Side-chain edits in a minibinder for the glucitol operon activator protein

The target is the glucitol operon activator protein from Bacillaceae.

Target sequence: MWSTFFIVFASIWGLQFLLTHLQVKHYQSKIKEVSHRNSGYLGTGYYKKKLGNGAVMLIVCNEDSEIVEAKVMKGLTVFSRFKNSKRLLGMTLEDSKSSEFLSKKETNALTNAISMIENEMKKKREENEAWIS

Starting binder sequence: SHEFLKLLILFKVLILNPYLKKSPKLLKKMIKTVDEVMDNGEGGGFGIDLSDYDSPEERDNEIFASIQVIVQALQL

Backbone model:
Amino acid sequence: MWSTFFIVFASIWGLQFLLTHLQVKHYQSKIKEVSHRNSGYLGTGYYKKKLGNGAVMLIVCNEDSEIVEAKVMKGLTVFSRFKNSKRLLGMTLEDSKSSEFLSKKETNALTNAISMIENEMKKKREENEAWIS
Amino acid sequence: SHEFLKLLILFKVLILNPYLKKSPKLLKKMIKTVDEVMDNGEGGGFGIDLSDYDSPEERDNEIFASIQVIVQALQL
Repeated sequence: MWSTFFIVFASIWGLQFLLTHLQVKHYQSKIKEVSHRNSGYLGTGYYKKKLGNGAVMLIVCNEDSEIVEAKVMKGLTVFSRFKNSKRLLGMTLEDSKSSEFLSKKETNALTNAISMIENEMKKKREENEAWIS
Repeated sequence: SHEFLKLLILFKVLILNPYLKKSPKLLKKMIKTVDEVMDNGEGGGFGIDLSDYDSPEERDNEIFASIQVIVQALQL
């Protein structure tokens, strides 16, 4: 009786840690793909709905606001993985906001990522304007 | 409670991310990020200027830690 309950509880917790570990190794692999850049901007945006529903967007753009890397995670569970979103590549940040090929949750996450990138761009632009003026 | 969940996320991240053990500055940033994700409801994010870092290692560690924390916090 007690041993059966203990075994079930330990198995659930053990499986959770194993799945999380595998997911973290996946993150390391995907982040290496985007972290080689020494210029441009990286933005991450998320949109969360209940029960593991939602999306995470990882966007890298160049100084001209053109998307050079785009990765999307559909769903927010330990089984979710980042996948490349090749259709976003080459689009400007502004054009990508009106994309029709993304789901609502992906569009919301993308908009949040772009907002974070635009904040960083504004900060750098203001520094440059202070120098010129 | 939210505080208990925040501690669970940080504990899991610390076990699974050895770079956080080596950088108290980065750890403090990640604690703030967990708070932001837990408090911001359904949406948020972060952004960085890739040219704003002194070393590629520090940049890469911050990117990895930030994404890991966000994804782990969202899964709860």

All structures and outcomes here are model predictions, so experiments might show something different.

Trial 1. Leu16, in the binder's first helix, rests against target Thr20 and His21. What impact does Leu16 to Glu have on binding strength?

Prediction: Binding strength increases, and this variant becomes the current lead. Glu16 touches target His21 and Val24 and hydrogen-bonds to the histidine. That bond, which a leucine side chain cannot make, probably explains the gain.

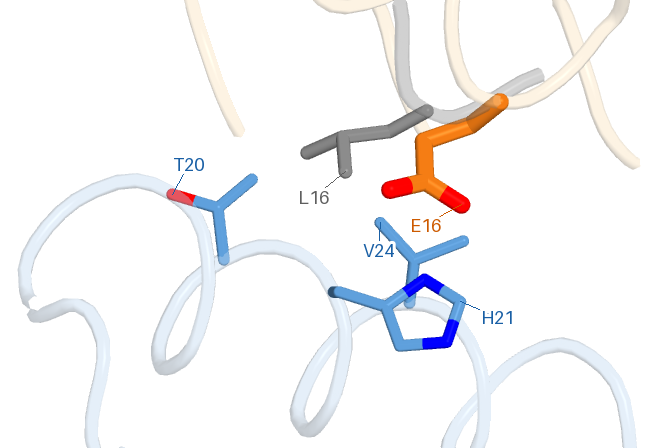
Leu16 to Glu, with the old side chain gray, the new one orange, and target Thr20, His21 and Val24 blue. In every panel, a dashed line is a polar contact in that particular model; the text follows the consensus of the predictions, so the two can differ.

Trial 2. Gly44, in the binder's strand, pairs backbone to backbone with target Tyr46. Is binding lower or higher after Gly44 to Trp?

Prediction: Neither; it is essentially the same, and the current lead stands. Trp44 keeps the pairing and lies against target Tyr46 and Met116, but binder Glu42 loses its backbone bond to target Lys48. Gains and losses may cancel.

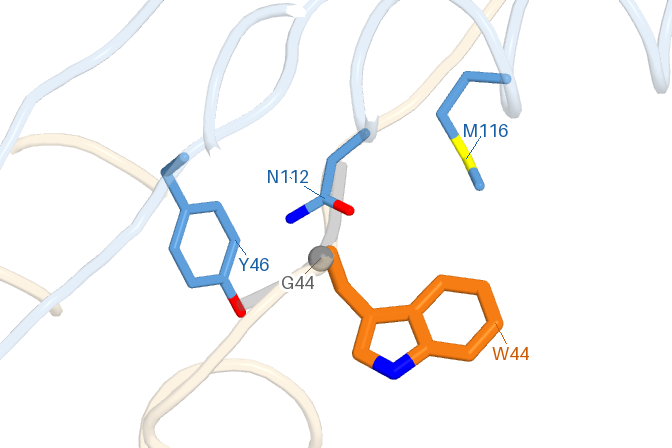
Gly44 to Trp, with target Tyr46, Asn112 and Met116.

Trial 3. At that same backbone pairing, would Gly44 to Val give a stronger or a weaker candidate?

Prediction: Neither; it seems equivalent, so glycine stays. Val44 only grazes the target, and the bond from binder Glu42 to target Lys48 again disappears. Valine generally suits strands, but apparently finds little to grip here.

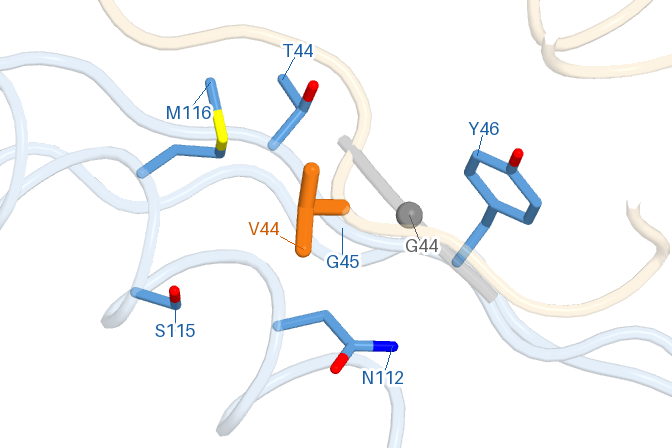
Gly44 to Val, with target Gly45, Tyr46, Asn112 and Met116.

Trial 4. Binder strand residues Gly43 and Gly45 brush the target around its Tyr46, while Arg59, in the binder's fourth helix, hydrogen-bonds to target Ser35, Arg37 and Asn38. How does binding shift, if at all, with Gly43 to Tyr, Gly45 to Tyr and Arg59 to Trp?

Prediction: It shifts downward, and the edits are dropped. The tyrosines form backbone bonds with target Tyr46 and Thr44, but binder Gly44 loses its pairing and Trp59 finds no lasting contact. Either the altered pairing or the missing arginine could be responsible.

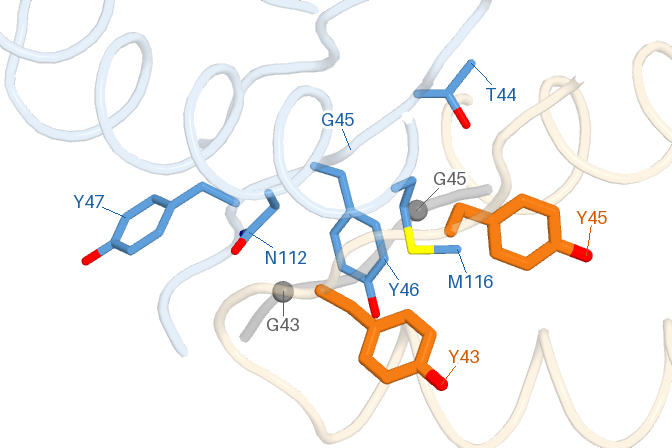
Gly43 to Tyr and Gly45 to Tyr, with target Thr44, Tyr46, Tyr47 and Met116.

Trial 5. Binder loop residue Leu50 lies along target Ser39 through Leu42. In the binder's fourth helix, Phe64 touches target Gln28 and Ile31, and Gln75 hydrogen-bonds to target Gln23 and Thr77. Would Leu50 to Ser, Phe64 to Glu and Gln75 to Leu make the binder better?

Prediction: Probably not; it looks worse, and none is kept. Ser50 retains a backbone bond to target Gly40 but otherwise touches only Ser39. Glu64 reaches only target Ile31, and Leu75 trades hydrogen bonds for contact with target Leu76 through Val78. Lost nonpolar packing is a plausible cause, though no edit is isolated.

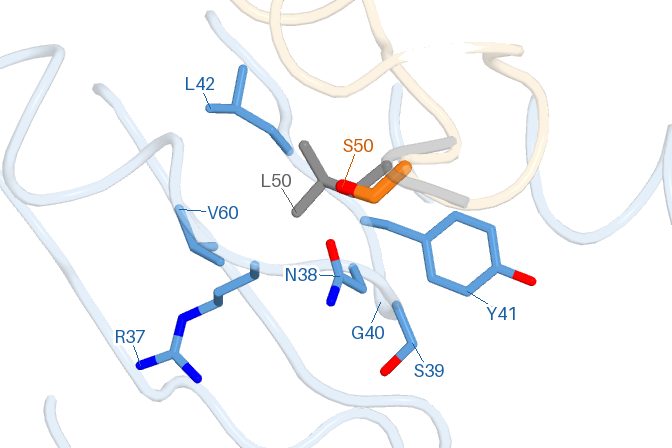
Leu50 to Ser, with target Ser39, Gly40, Tyr41 and Leu42.

Trial 6. Ile67, in the binder's fourth helix, nestles among target Tyr27, Ile31, Thr44 and Phe82. What does Ile67 to Val do to binding strength?

Prediction: Binding strength is unaffected, and isoleucine stays. Val67 loses target Thr44 but keeps the other three, which seems enough for this largely hydrophobic patch.

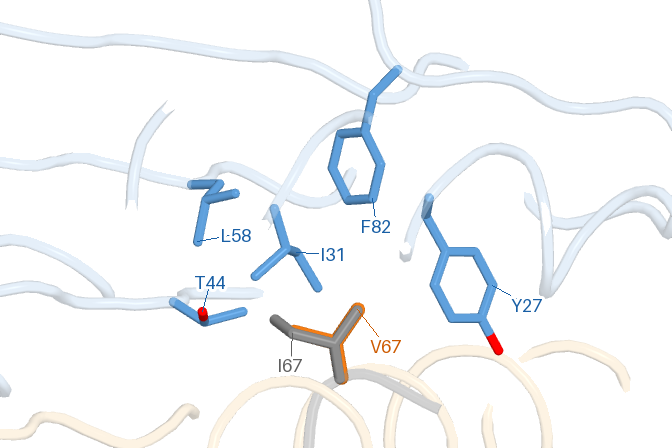
Ile67 to Val, with target Tyr27, Ile31, Thr44 and Phe82.

Trial 7. Binder strand residue Phe46 touches target Leu42 and Thr44 and pairs with the latter's backbone. Is binding lower or higher after Phe46 to Tyr?

Prediction: Higher, and the edit joins the current lead. The tyrosine keeps the backbone bond but loses the packing, while binder Ile70 gains contact with target Thr44. The contacts do not readily explain the improvement.

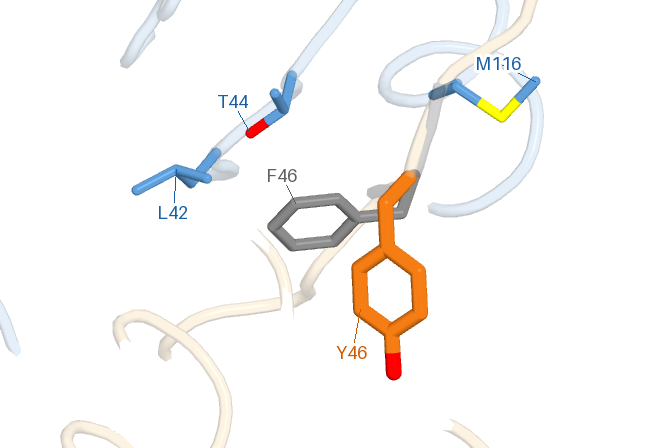
Phe46 to Tyr, with target Leu42, Thr44 and Met116.

Trial 8. In the binder's fourth helix, Arg59 holds the target loop from Ser35 to Asn38, Ile63 touches target Leu42, and Gln75 bonds to target Gln23 and Thr77. Would Arg59 to Asp, Ile63 to Trp and Gln75 to Thr give a stronger or a weaker candidate?

Prediction: Weaker, it seems, so the current lead stands. Trp63 spreads over target Ile31, Val34, Leu42 and Val60 and bonds to target Thr44. However, Asp59 and Thr75 make none of their predecessors' hydrogen bonds, and binder Asp49 and Asp52 approach target glutamates. These costs may outweigh the added packing.

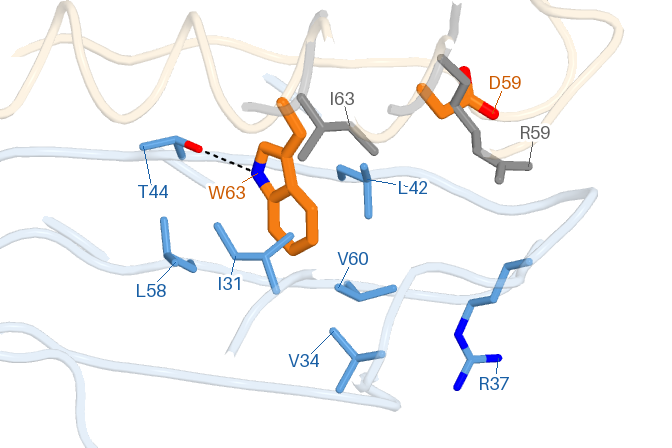
Ile63 to Trp and Arg59 to Asp, with target Ile31, Val34, Arg37, Leu42 and Thr44.

Trial 9. Ile70, in the binder's fourth helix, sits against target Thr44 and Tyr46. How does binding shift, if at all, with Ile70 to Phe?

Prediction: It shifts downward, so isoleucine remains. Phe70 touches the same two residues, leaving the cause unclear. A rigid ring may fit this strand surface less well than a branched chain.

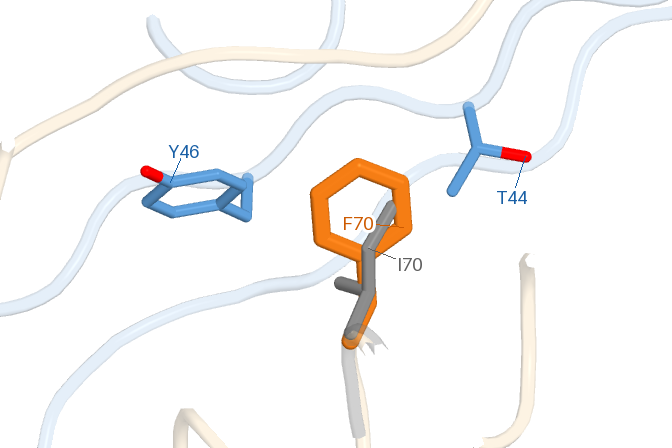
Ile70 to Phe, with target Thr44 and Tyr46.

Trial 10. In the current lead, binder Ile67 now touches target Tyr27, Ile31, Leu58 and Phe82. Would Ile67 to Val make this version better?

Prediction: Probably not; it looks unchanged and is not kept. Val67 holds only target Ile31 and Phe82, while binder Ile63 regains target Ile31. The site again appears to tolerate one carbon fewer.

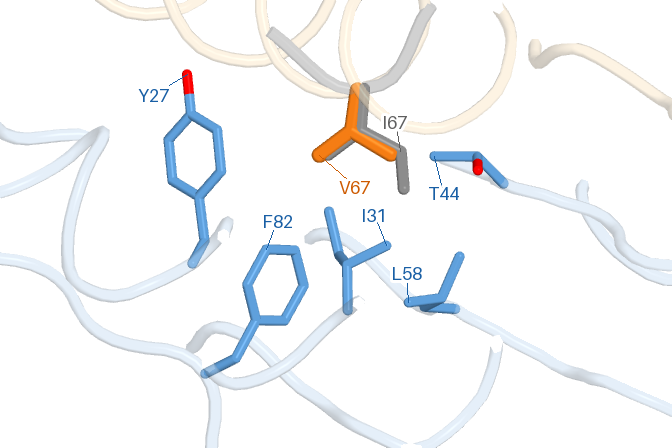
Ile67 to Val, with target Tyr27, Ile31, Leu58 and Phe82.

Trial 11. Gly41, in the loop before the binder's strand, skims target Lys48. What impact does Gly41 to Pro have on binding strength?

Prediction: Binding strength increases, and proline is carried forward. Pro41 itself makes little contact. Binder Asn40 gains a backbone hydrogen bond to target Tyr46, while binder Arg59 loses its bond to target Asn38. Proline restricts backbone motion, so it may steady the loop in a useful shape.

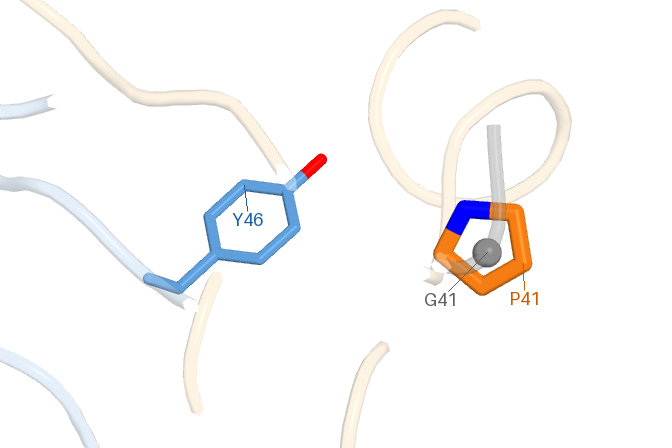
Gly41 to Pro, with target Tyr46.

Trial 12. Leu8, in the binder's first helix, has no lasting target contact. Binder Phe64 covers target Val24, Tyr27, Gln28 and Ile31, and the binder's terminal Leu76 grazes target Lys48. Is binding lower or higher after Leu8 to Phe, Phe64 to Val and Leu76 to Gln?

Prediction: Higher, and all three enter the current lead. Phe8 reaches target Trp13, Val64 keeps the old contacts except target Val24, and Gln76 stays peripheral. Binder Arg59 also recovers its bond to target Asn38. This trial alone cannot assign the credit.

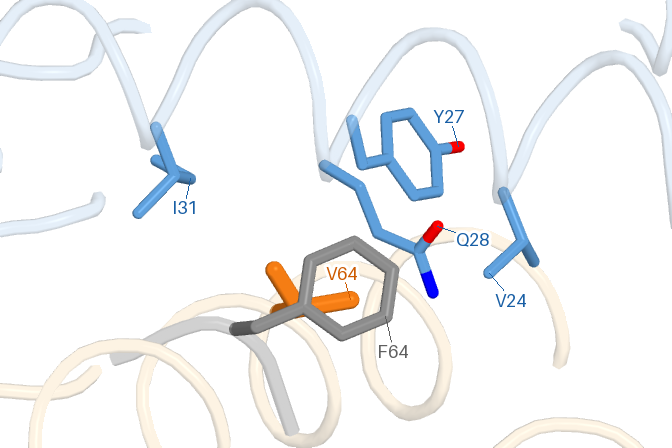
Phe64 to Val, with target Val24, Tyr27, Gln28 and Ile31.

Trial 13. Binder Phe8 now leans on target Trp13. Would Phe8 to Asn give a stronger or a weaker candidate?

Prediction: Neither; it seems equivalent, and Phe8 stays. Asn8 hardly reaches target Trp13, suggesting that the aromatic contact matters little and that the previous gain owes more to the other edits.

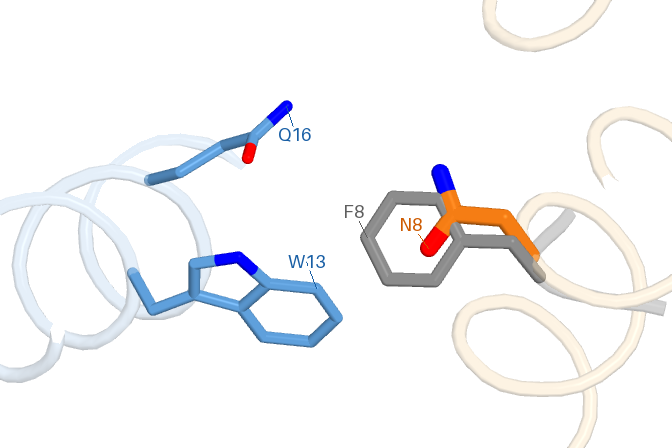
Phe8 to Asn, with target Trp13 and Gln16.

Trial 14. Binder Phe8 touches target Trp13. Near the end of the binder's fourth helix, Leu74 sits among target Tyr46, Lys48 and Leu76, and Gln75 bonds to the backbone of target Leu76 and Thr77. How does binding shift, if at all, with Phe8 to Tyr, Leu74 to His and Gln75 to Val?

Prediction: It doesn't shift appreciably, and the current lead stands. Tyr8 adds a hydrogen bond to target Gln16. His74 keeps the same neighbors but loses a backbone bond to target Lys48, and Val75 exchanges its bonds for packing against target Thr77 and Val78. These changes may offset one another.

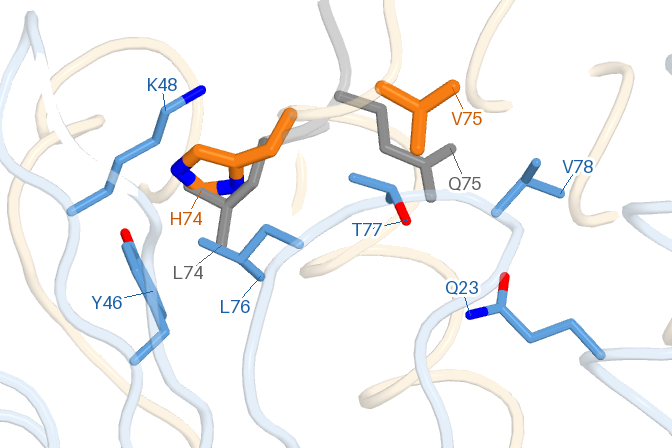
Leu74 to His and Gln75 to Val, with target Tyr46, Lys48, Leu76, Thr77 and Val78.

Trial 15. Binder Glu16 bonds to target His21, binder Arg59 to target Ser35, Arg37 and Asn38, and binder Leu74 touches target Tyr46, Lys48 and Leu76. Would Glu16 to Asp, Arg59 to Lys and Leu74 to Trp make the binder better?

Prediction: Probably not; it looks far worse, and the edits are discarded. Asp16 and Lys59 keep most of the hydrogen bonds but lose packing against target His21 and Ser35, respectively. Trp74 meets many more target residues, including Gly54, Val56 and Met73, which could reflect crowding more than a good fit. The three effects cannot be separated.

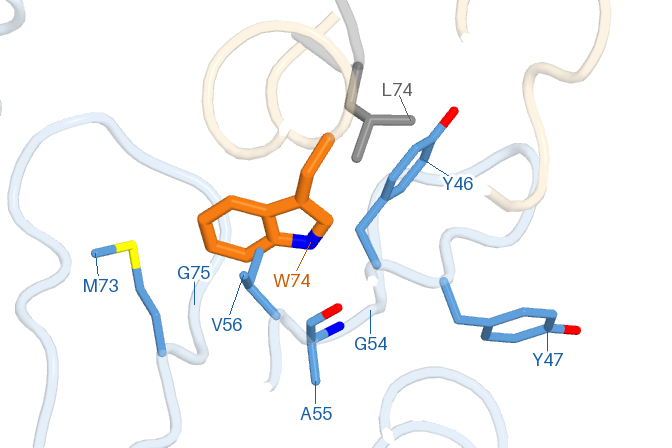
Leu74 to Trp, with target Tyr46, Gly54, Ala55, Val56 and Met73.

Trial 16. Binder Val64 faces Tyr27, Gln28 and Ile31 on a target helix. What does Val64 to Trp do to binding strength?

Prediction: Binding strength decreases, so valine stays. Trp64 touches the same residues, while binder Arg59 loses packing against target Ser35 and binder Asp60 against target Ile31. The bulky ring may disturb how the binder's helix sits.

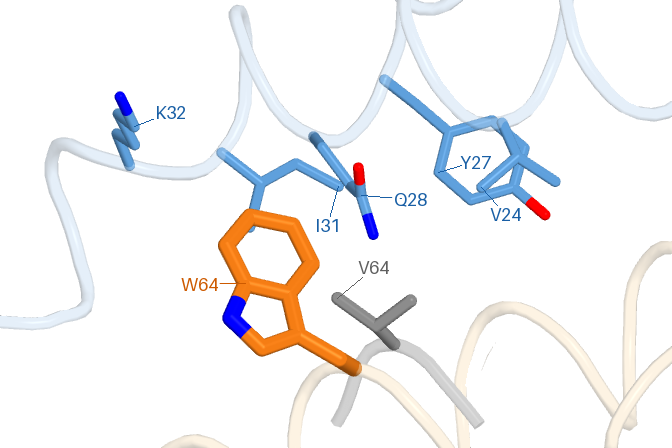
Val64 to Trp, with target Tyr27, Gln28, Ile31 and Lys32.

The best design overall, predicted to be far better than the start, carries Leu8 to Phe, Leu16 to Glu, Gly41 to Pro, Phe46 to Tyr, Phe64 to Val and Leu76 to Gln.

Final sequence: SHEFLKLFILFKVLIENPYLKKSPKLLKKMIKTVDEVMDNPEGGGYGIDLSDYDSPEERDNEIVASIQVIVQALQQ

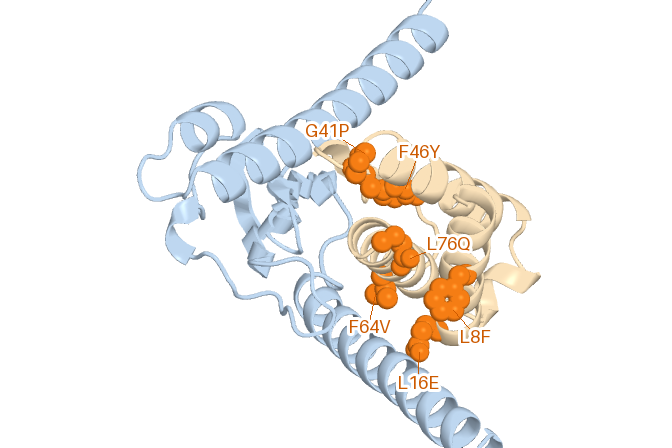
The final complex, with the target pale blue, the binder pale orange, and side chains that differ from the start as orange spheres.

The predictions favor a binder that pairs a strand with the target's backbone from Gly40 to Lys48 and lays a helix over target Tyr27, Ile31, Leu42 and Phe82. On that binder helix, they favor moderate aliphatic side chains: Ile63, Val64, Ile or Val at 67, Ile70 and Leu74. They also favor binder Glu16 opposite target His21, along with binder Pro41 and Tyr46. Binder Leu50 and Arg59 look worth keeping against the target loop from Ser35 to Gly40, although they change only alongside other edits.

Binder positions 8 and 44 appear tolerant of the residues tried. The main thing to avoid is added aromatic bulk on the binder's fourth helix: Trp64 and Phe70 each lower predicted binding alone, and Trp63 and Trp74 appear only in combinations predicted to be weaker, despite their extra contacts.